# Fitting a nanobody to a precorrin-2 dehydrogenase family protein

A protein surface that mixes charged side chains, nonpolar patches and exposed backbone poses a chemical problem: a binder must cover the nonpolar parts while replacing the water it strips from the polar ones. The target here, a precorrin-2 dehydrogenase/sirohydrochlorin ferrochelatase family protein from Eubacteriales, presented such a surface across its helices and strands. All structures and binding outcomes were computed, not measured.

Target sequence: MEKHFPLFISVEKKKVLVIGAGKVALRRISVLQDFGADITVIAKSVPGDQKERIECLHREGKINLMEREFRPADILTDYFMIIAASDDNDLNRNIVALGREKGIWVNSASCREDCDFYFPAIAAKDNIVVGIAGDGSDHRAVADLAAKVRREL

Starting nanobody: QVQLQESGGGLVQAGGSLRLSCAASGRISSNYPAGWFRQAPGKEREFVAAINSDGSSTYDADSVKGRFAISRDNAKNTVYLQMNSLKPEDTAVYYCAANFTYGIFTEEDEFDYWGQGTQVTVSS

Backbone model:
């Protein structure tokens, strides 16, 4: 089982590409935004229940939004990381392959083995941040532990 | 332990305004996303508005957009909901919710702490 080394990295003003606009993608965008990332979102279609939320972020200048199909040329070399969060597993796999060819860290919402980094569950108090990640086999266990930590902070 | 207490509810005529407050007490983190939810009689609890930990980003439900505004005063550990142009359909128990993390959240199961609720009644 591949291990992921826990690090805290700065994403302040770093370019992040997100492909997809579902609930998971939007939650991750809101966290990355709190950490100052420069976010571009490409989504062929936005689920109806997320459409107003994503449009609000775009209108407020919080993200750059492209409502169209992903194209390989969208993977620019100055992206710091890429998040493949579409509902199409084959597309996510292709995005991972393309990002890795350019030496960009990639994360796939559909396959833990395609992740150069994990998004942890986060608990925060004052100037302290706690990140909790599992190996992908028990998401409920990670969520339960994170909630317990947040209650204890 | 953290406790959330809503206040500012009451009876108001249609077209009127109210400001709800949600005061946090106990072991408080100054960095917490928060939200307001409401539950009308006989209905499921629904999302109203959300704010991130420093107040730089907010999100309002379509049904209240332009009329309600969420805000916060982190020095007082208090989150507010300004409700303007109130309608009878805004009648509900209003709940505040919080979570000690980063981001902005719109789903009930994303929040660890909940207040007891405050009644808002809008008469026609």

Residues are numbered sequentially along each chain, not by an antibody scheme. Each step modified the parent, meaning the best design up to that point.

## 1. Ile104Leu + Phe105Met

Introducing Ile104Leu + Phe105Met into the CDR3 loop improved predicted binding, and the variant became the parent. Leu104 kept the backbone hydrogen bonds to target Ser30 and Arg53 but no longer packed against Ser30, while Met105 gave up the phenylalanine's contact with target Arg27.

Elsewhere, hydrogen bonds formed from binder Ser29 to target Asp126 and from the binder's Phe100 backbone to target Arg150. Those from binder Ser57 to target Lys62 and binder Asn99 to target Arg150 disappeared. These exchanges did not clearly explain the gain.

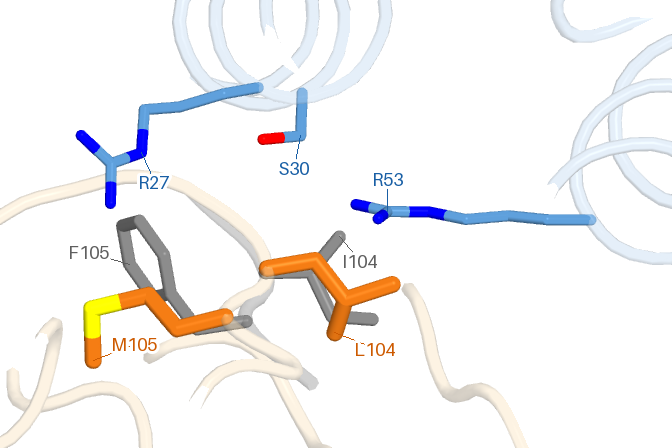
Ile104Leu + Phe105Met, with old side chains in gray, new ones in orange, and target Arg27, Ser30 and Arg53 in blue. Only one of the repeated predictions is pictured each time, with dashes for its possible hydrogen bonds; some don't hold up in repeat predictions, and the text doesn't count them.

## 2. Ser53Arg

Versus the parent, the Ser53Arg variant was predicted to be the stronger binder, and it was carried forward. The CDR2 serine had made no lasting contact, whereas arginine grazed target Asp34, Ala124 and Asp126. Binder Tyr102 also gained packing against target Val129, although the Phe100 backbone lost its bond to target Arg150. A long, positive side chain plausibly suited the nearby aspartates.

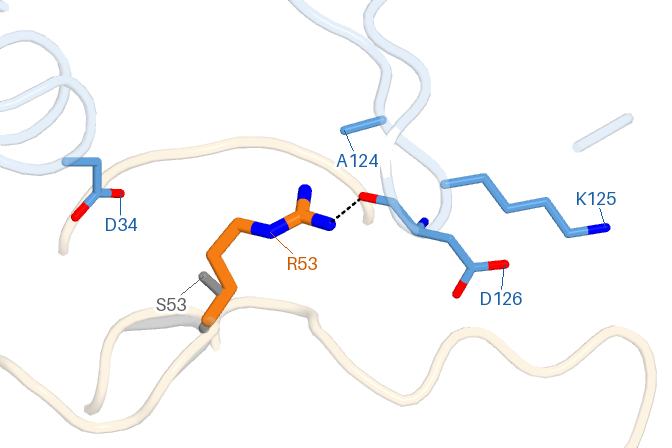
Ser53Arg with target Asp34, Ala124, Lys125 and Asp126.

## 3. Asn99Tyr

Once the binder acquired Asn99Tyr, the modelled complex was far less stable, so the parent stood. Asn99, in CDR3, had only brushed target Arg150. The variant could not be placed reliably, perhaps because a large ring disturbed the loop's shape.

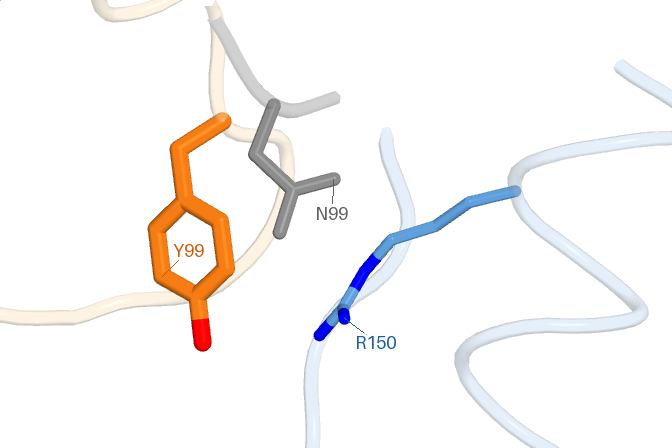
Asn99Tyr overlaid on the parent's pose, with target Arg150.

## 4. Ser57Asn + Asp112Glu

As a result of Ser57Asn + Asp112Glu, predicted affinity rose, and both substitutions were kept. In CDR2, Ser57 had regained its hydrogen bond to target Lys62; Asn57 bonded to target Gln33 instead. In CDR3, Glu112 preserved the salt bridge to target Arg150 and added packing against Ala147 and Arg150. Glutamate's extra methylene may have improved the fit, but neither substitution was tested alone.

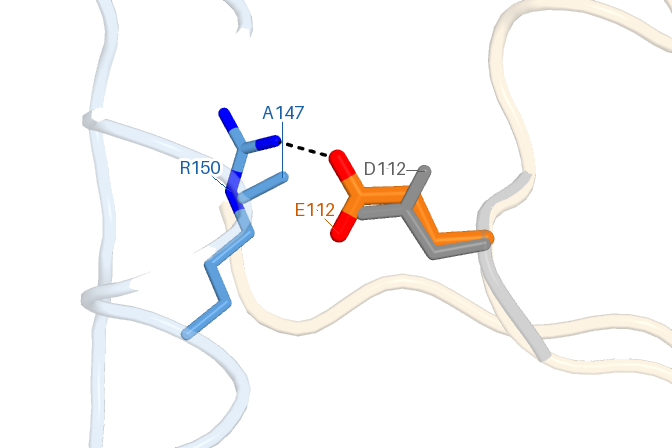
Asp112Glu with target Ala147 and Arg150.

## 5. Gly103Arg

Introducing Gly103Arg brought a steep decline in predicted binding, and it was discarded. The backbone of this CDR3 glycine had hydrogen-bonded to target Asp34, and the variant had no dependable binding orientation. Glycine permits close approach and unusual backbone angles, either of which arginine could have prevented.

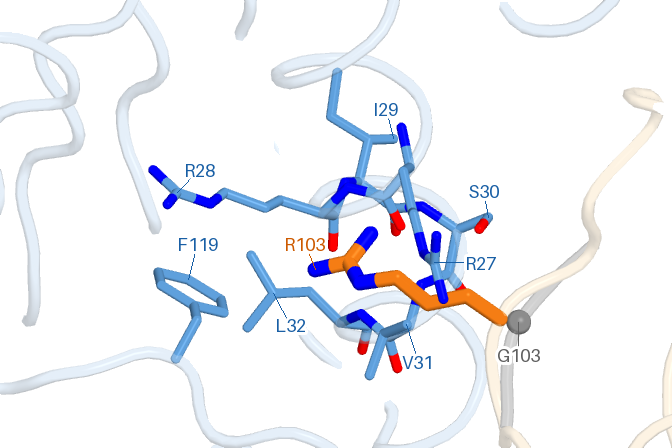
Gly103Arg overlaid on the parent's pose, with target Arg27 through Leu32 and Phe119.

## 6. Thr58Ile + Asn99Leu

Versus the parent, Thr58Ile + Asn99Leu was predicted to bind far more weakly and was dropped. Thr58, in CDR2, had lightly touched target Lys62, and Asn99 by now rested against target Arg150. The variant's placement was uncertain. Together with step 3, this suggested a preference for a small polar residue at position 99, although Ile58 may have contributed.

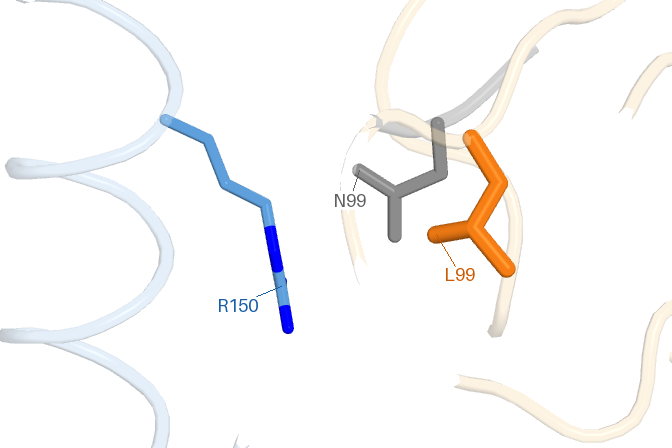
Asn99Leu overlaid on the parent's pose, with target Arg150.

## 7. Ser56Asp

With Ser56Asp in CDR2, the complex was expected to be less stable, and serine was retained. The backbone hydrogen bond to target Lys62 survived, but the new carboxylate lay near target Asp34. Repulsion between the negative charges was the likely cost.

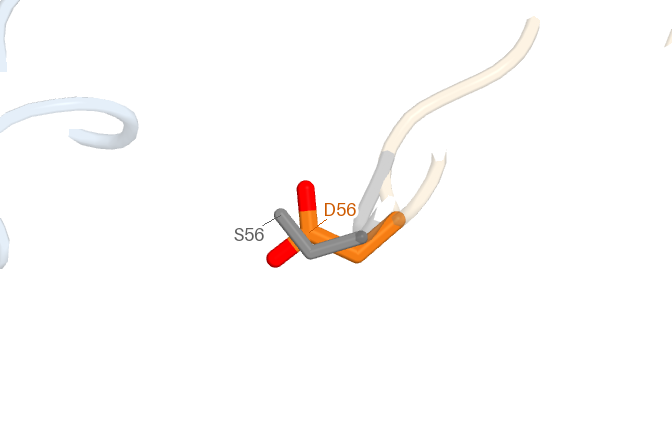
Close-up of Ser56Asp, with no target residue near enough to be drawn.

## 8. Tyr59Phe + Phe100Ile

As a result of Tyr59Phe + Phe100Ile, computed affinity fell, leaving the parent unchanged. Phe59, in CDR2, still lay against target Glu52 and Arg53. Ile100, in CDR3, kept both the backbone pairing with target Ala124 and the packing against Arg150.

However, binder Tyr102 lost touch with target Val129, and binder Arg27 approached the like charge of target Lys125. The binder may have settled differently, though neither substitution could be singled out.

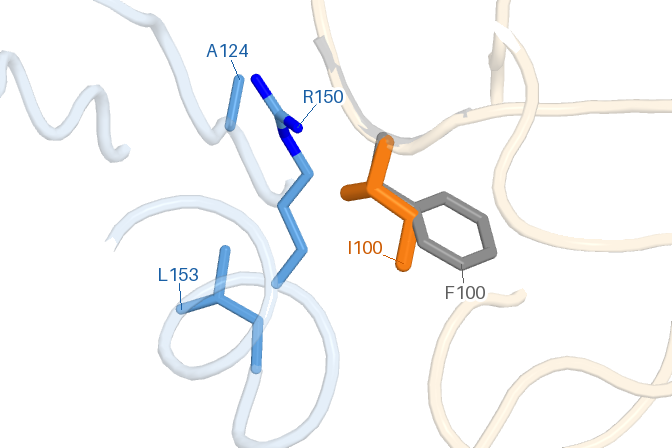
Phe100Ile with target Ala124, Arg150 and Leu153.

## 9. Thr58Met + Thr101Arg

Introducing Thr58Met + Thr101Arg sharply reduced predicted binding, and the pair was rejected. Thr58 had been peripheral, but Thr101, in CDR3, had hydrogen-bonded to the backbone of target Ile122. No trustworthy arrangement emerged for the variant. Arginine was perhaps too long to reproduce that bond, although its effect was not separated from the methionine's.

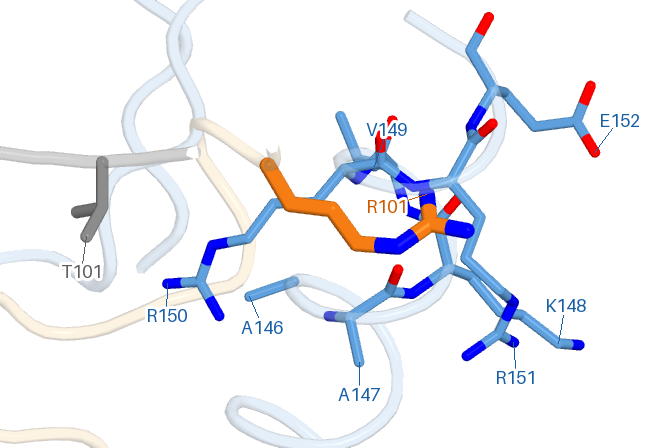
Thr101Arg overlaid on the parent's pose, with target Ala146 through Glu152.

## 10. Tyr59Leu + Tyr102Lys

Versus the parent, Tyr59Leu + Tyr102Lys was modelled as a much weaker binder and was set aside. Tyr59 had covered target Glu52 and Arg53, while Tyr102, in CDR3, had nestled among target Asp34, Phe35, Ile122, Ala124 and Val129. The variant's position could not be established. Losing both rings and putting a charge into a largely nonpolar patch were plausible causes.

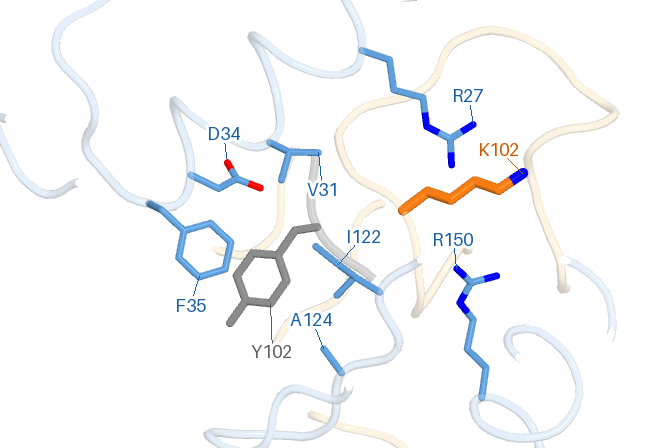
Tyr102Lys overlaid on the parent's pose, with target residues including Asp34, Phe35, Ile122 and Ala124.

## 11. Thr58Glu + Tyr102Val

When the binder acquired Thr58Glu + Tyr102Val, the predicted complex became less stable, and neither was kept. Glu58 made no persistent contact. Val102 packed against target Val31, Phe35 and Ile122 but no longer against Asp34, Ala124 or Val129, and binder Thr106 lost its hydrogen bond to target Arg53. Valine apparently matched the patch's chemistry while lacking tyrosine's reach, though Glu58 might have shared responsibility.

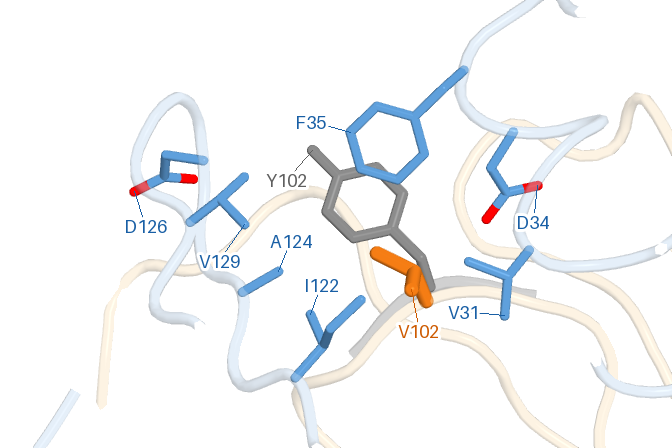
Tyr102Val with target residues including Val31, Phe35, Ile122 and Val129.

## 12. Phe100Tyr + Thr101His

As a result of Phe100Tyr + Thr101His, much predicted affinity was lost, and the parent remained. Tyr100 retained phenylalanine's contacts, added packing against target Lys125 and Leu153, and bonded through its backbone to target Arg150. Binder Arg27 also gained hydrogen bonds to target Lys125 and Glu152.

His101, however, merely leaned on target Ile122, where threonine had bonded to the backbone, and binder Asn99 stopped packing against target Arg150. As in step 9, losing Thr101 was a plausible but unisolated cause. Added contacts did not ensure a better prediction.

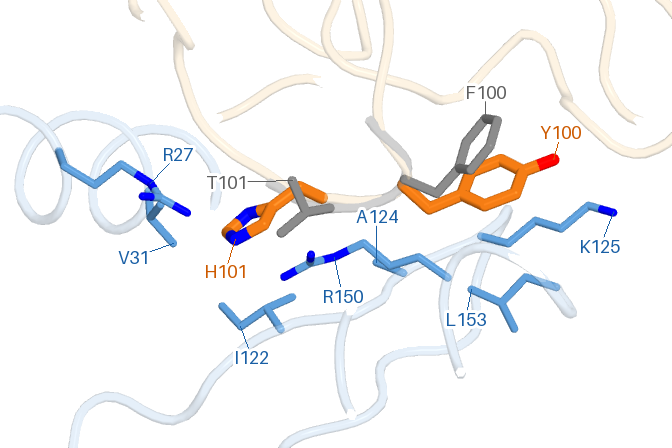
Phe100Tyr + Thr101His with target residues including Ile122, Ala124, Lys125, Arg150 and Leu153.

## 13. Glu112Trp

Introducing Glu112Trp caused a large decline in predicted binding, so glutamate stayed. Tryptophan lay against target Arg151, abandoning the salt bridge to Arg150 and the packing against Ala147 and Arg150. New contacts from binder Phe100 to target Leu153 and binder Tyr113 to the target's Arg150 backbone did not compensate. Since aspartate had also formed the bridge, negative charge appeared important here.

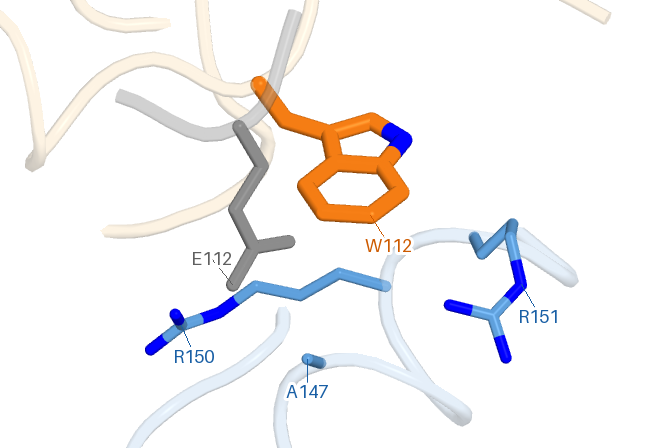
Glu112Trp with target Ala147, Arg150 and Arg151.

## 14. Arg27Ser + Thr106Asn

Versus the parent, Arg27Ser + Thr106Asn was predicted to be far weaker and was not adopted. Binder Arg27, in CDR1, had only skimmed target Lys125 and Leu153, whereas Thr106, in CDR3, had both hydrogen-bonded to and packed against target Arg53. Disturbing the latter contact may have mattered, but with paired substitutions and no reliable geometry, the cause stayed unresolved.

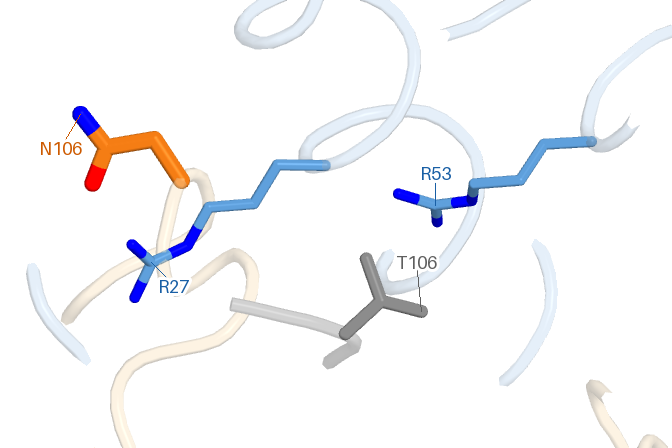
Thr106Asn overlaid on the parent's pose, with target Arg27 and Arg53.

## 15. Gly103Asn

With Gly103Asn, the computed complex was far less stable, and glycine was retained. As in step 5, replacing the residue whose backbone bonded to target Asp34 left the binder without a well-defined placement. That a modest, neutral side chain also fared badly pointed to space or backbone geometry more than charge.

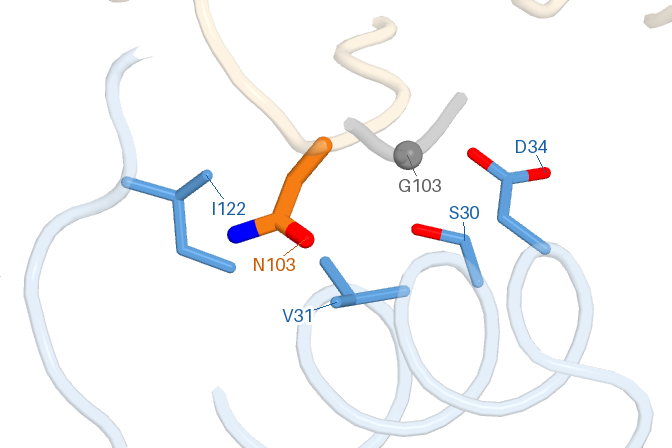
Gly103Asn overlaid on the parent's pose, with target Ser30, Val31, Asp34 and Ile122.

## The resulting design

The best design arose in step 4 and carried Ser53Arg + Ser57Asn + Ile104Leu + Phe105Met + Asp112Glu. It was predicted to bind far better than the starting nanobody, with a confidently modelled interface.

Final sequence: QVQLQESGGGLVQAGGSLRLSCAASGRISSNYPAGWFRQAPGKEREFVAAINRDGSNTYDADSVKGRFAISRDNAKNTVYLQMNSLKPEDTAVYYCAANFTYGLMTEEDEFEYWGQGTQVTVSS

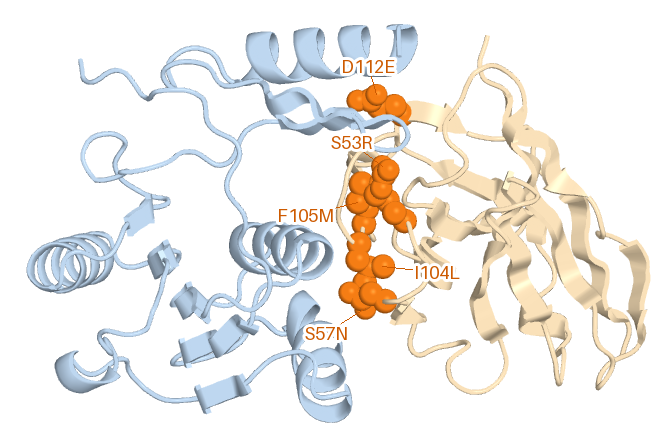
The final complex, with the target in pale blue, the binder in pale orange and substituted side chains as orange spheres.

## What this target wants

The predictions favored an interface carried by CDR3: a small polar Asn99, Phe100 and Thr101 bonded to the target's strand backbone, an aromatic Tyr102 spanning the nonpolar patch, and glycine at 103. Around this core, binder Glu107, Glu110 and Glu112 paired with target Lys23, Arg27 and Arg150, respectively, while binder Tyr59 and Thr106 engaged target Arg53.

In CDR2, the predictions preferred arginine at binder position 53, near the target's aspartates, and disfavored an acid at 56. Binder positions 57, 104 and 105 accepted substitutions of similar polarity. The changes to avoid, on this evidence, were added bulk at 99 or 101, loss of the ring at 102, a side chain at 103, and removal of the negative charge at 112.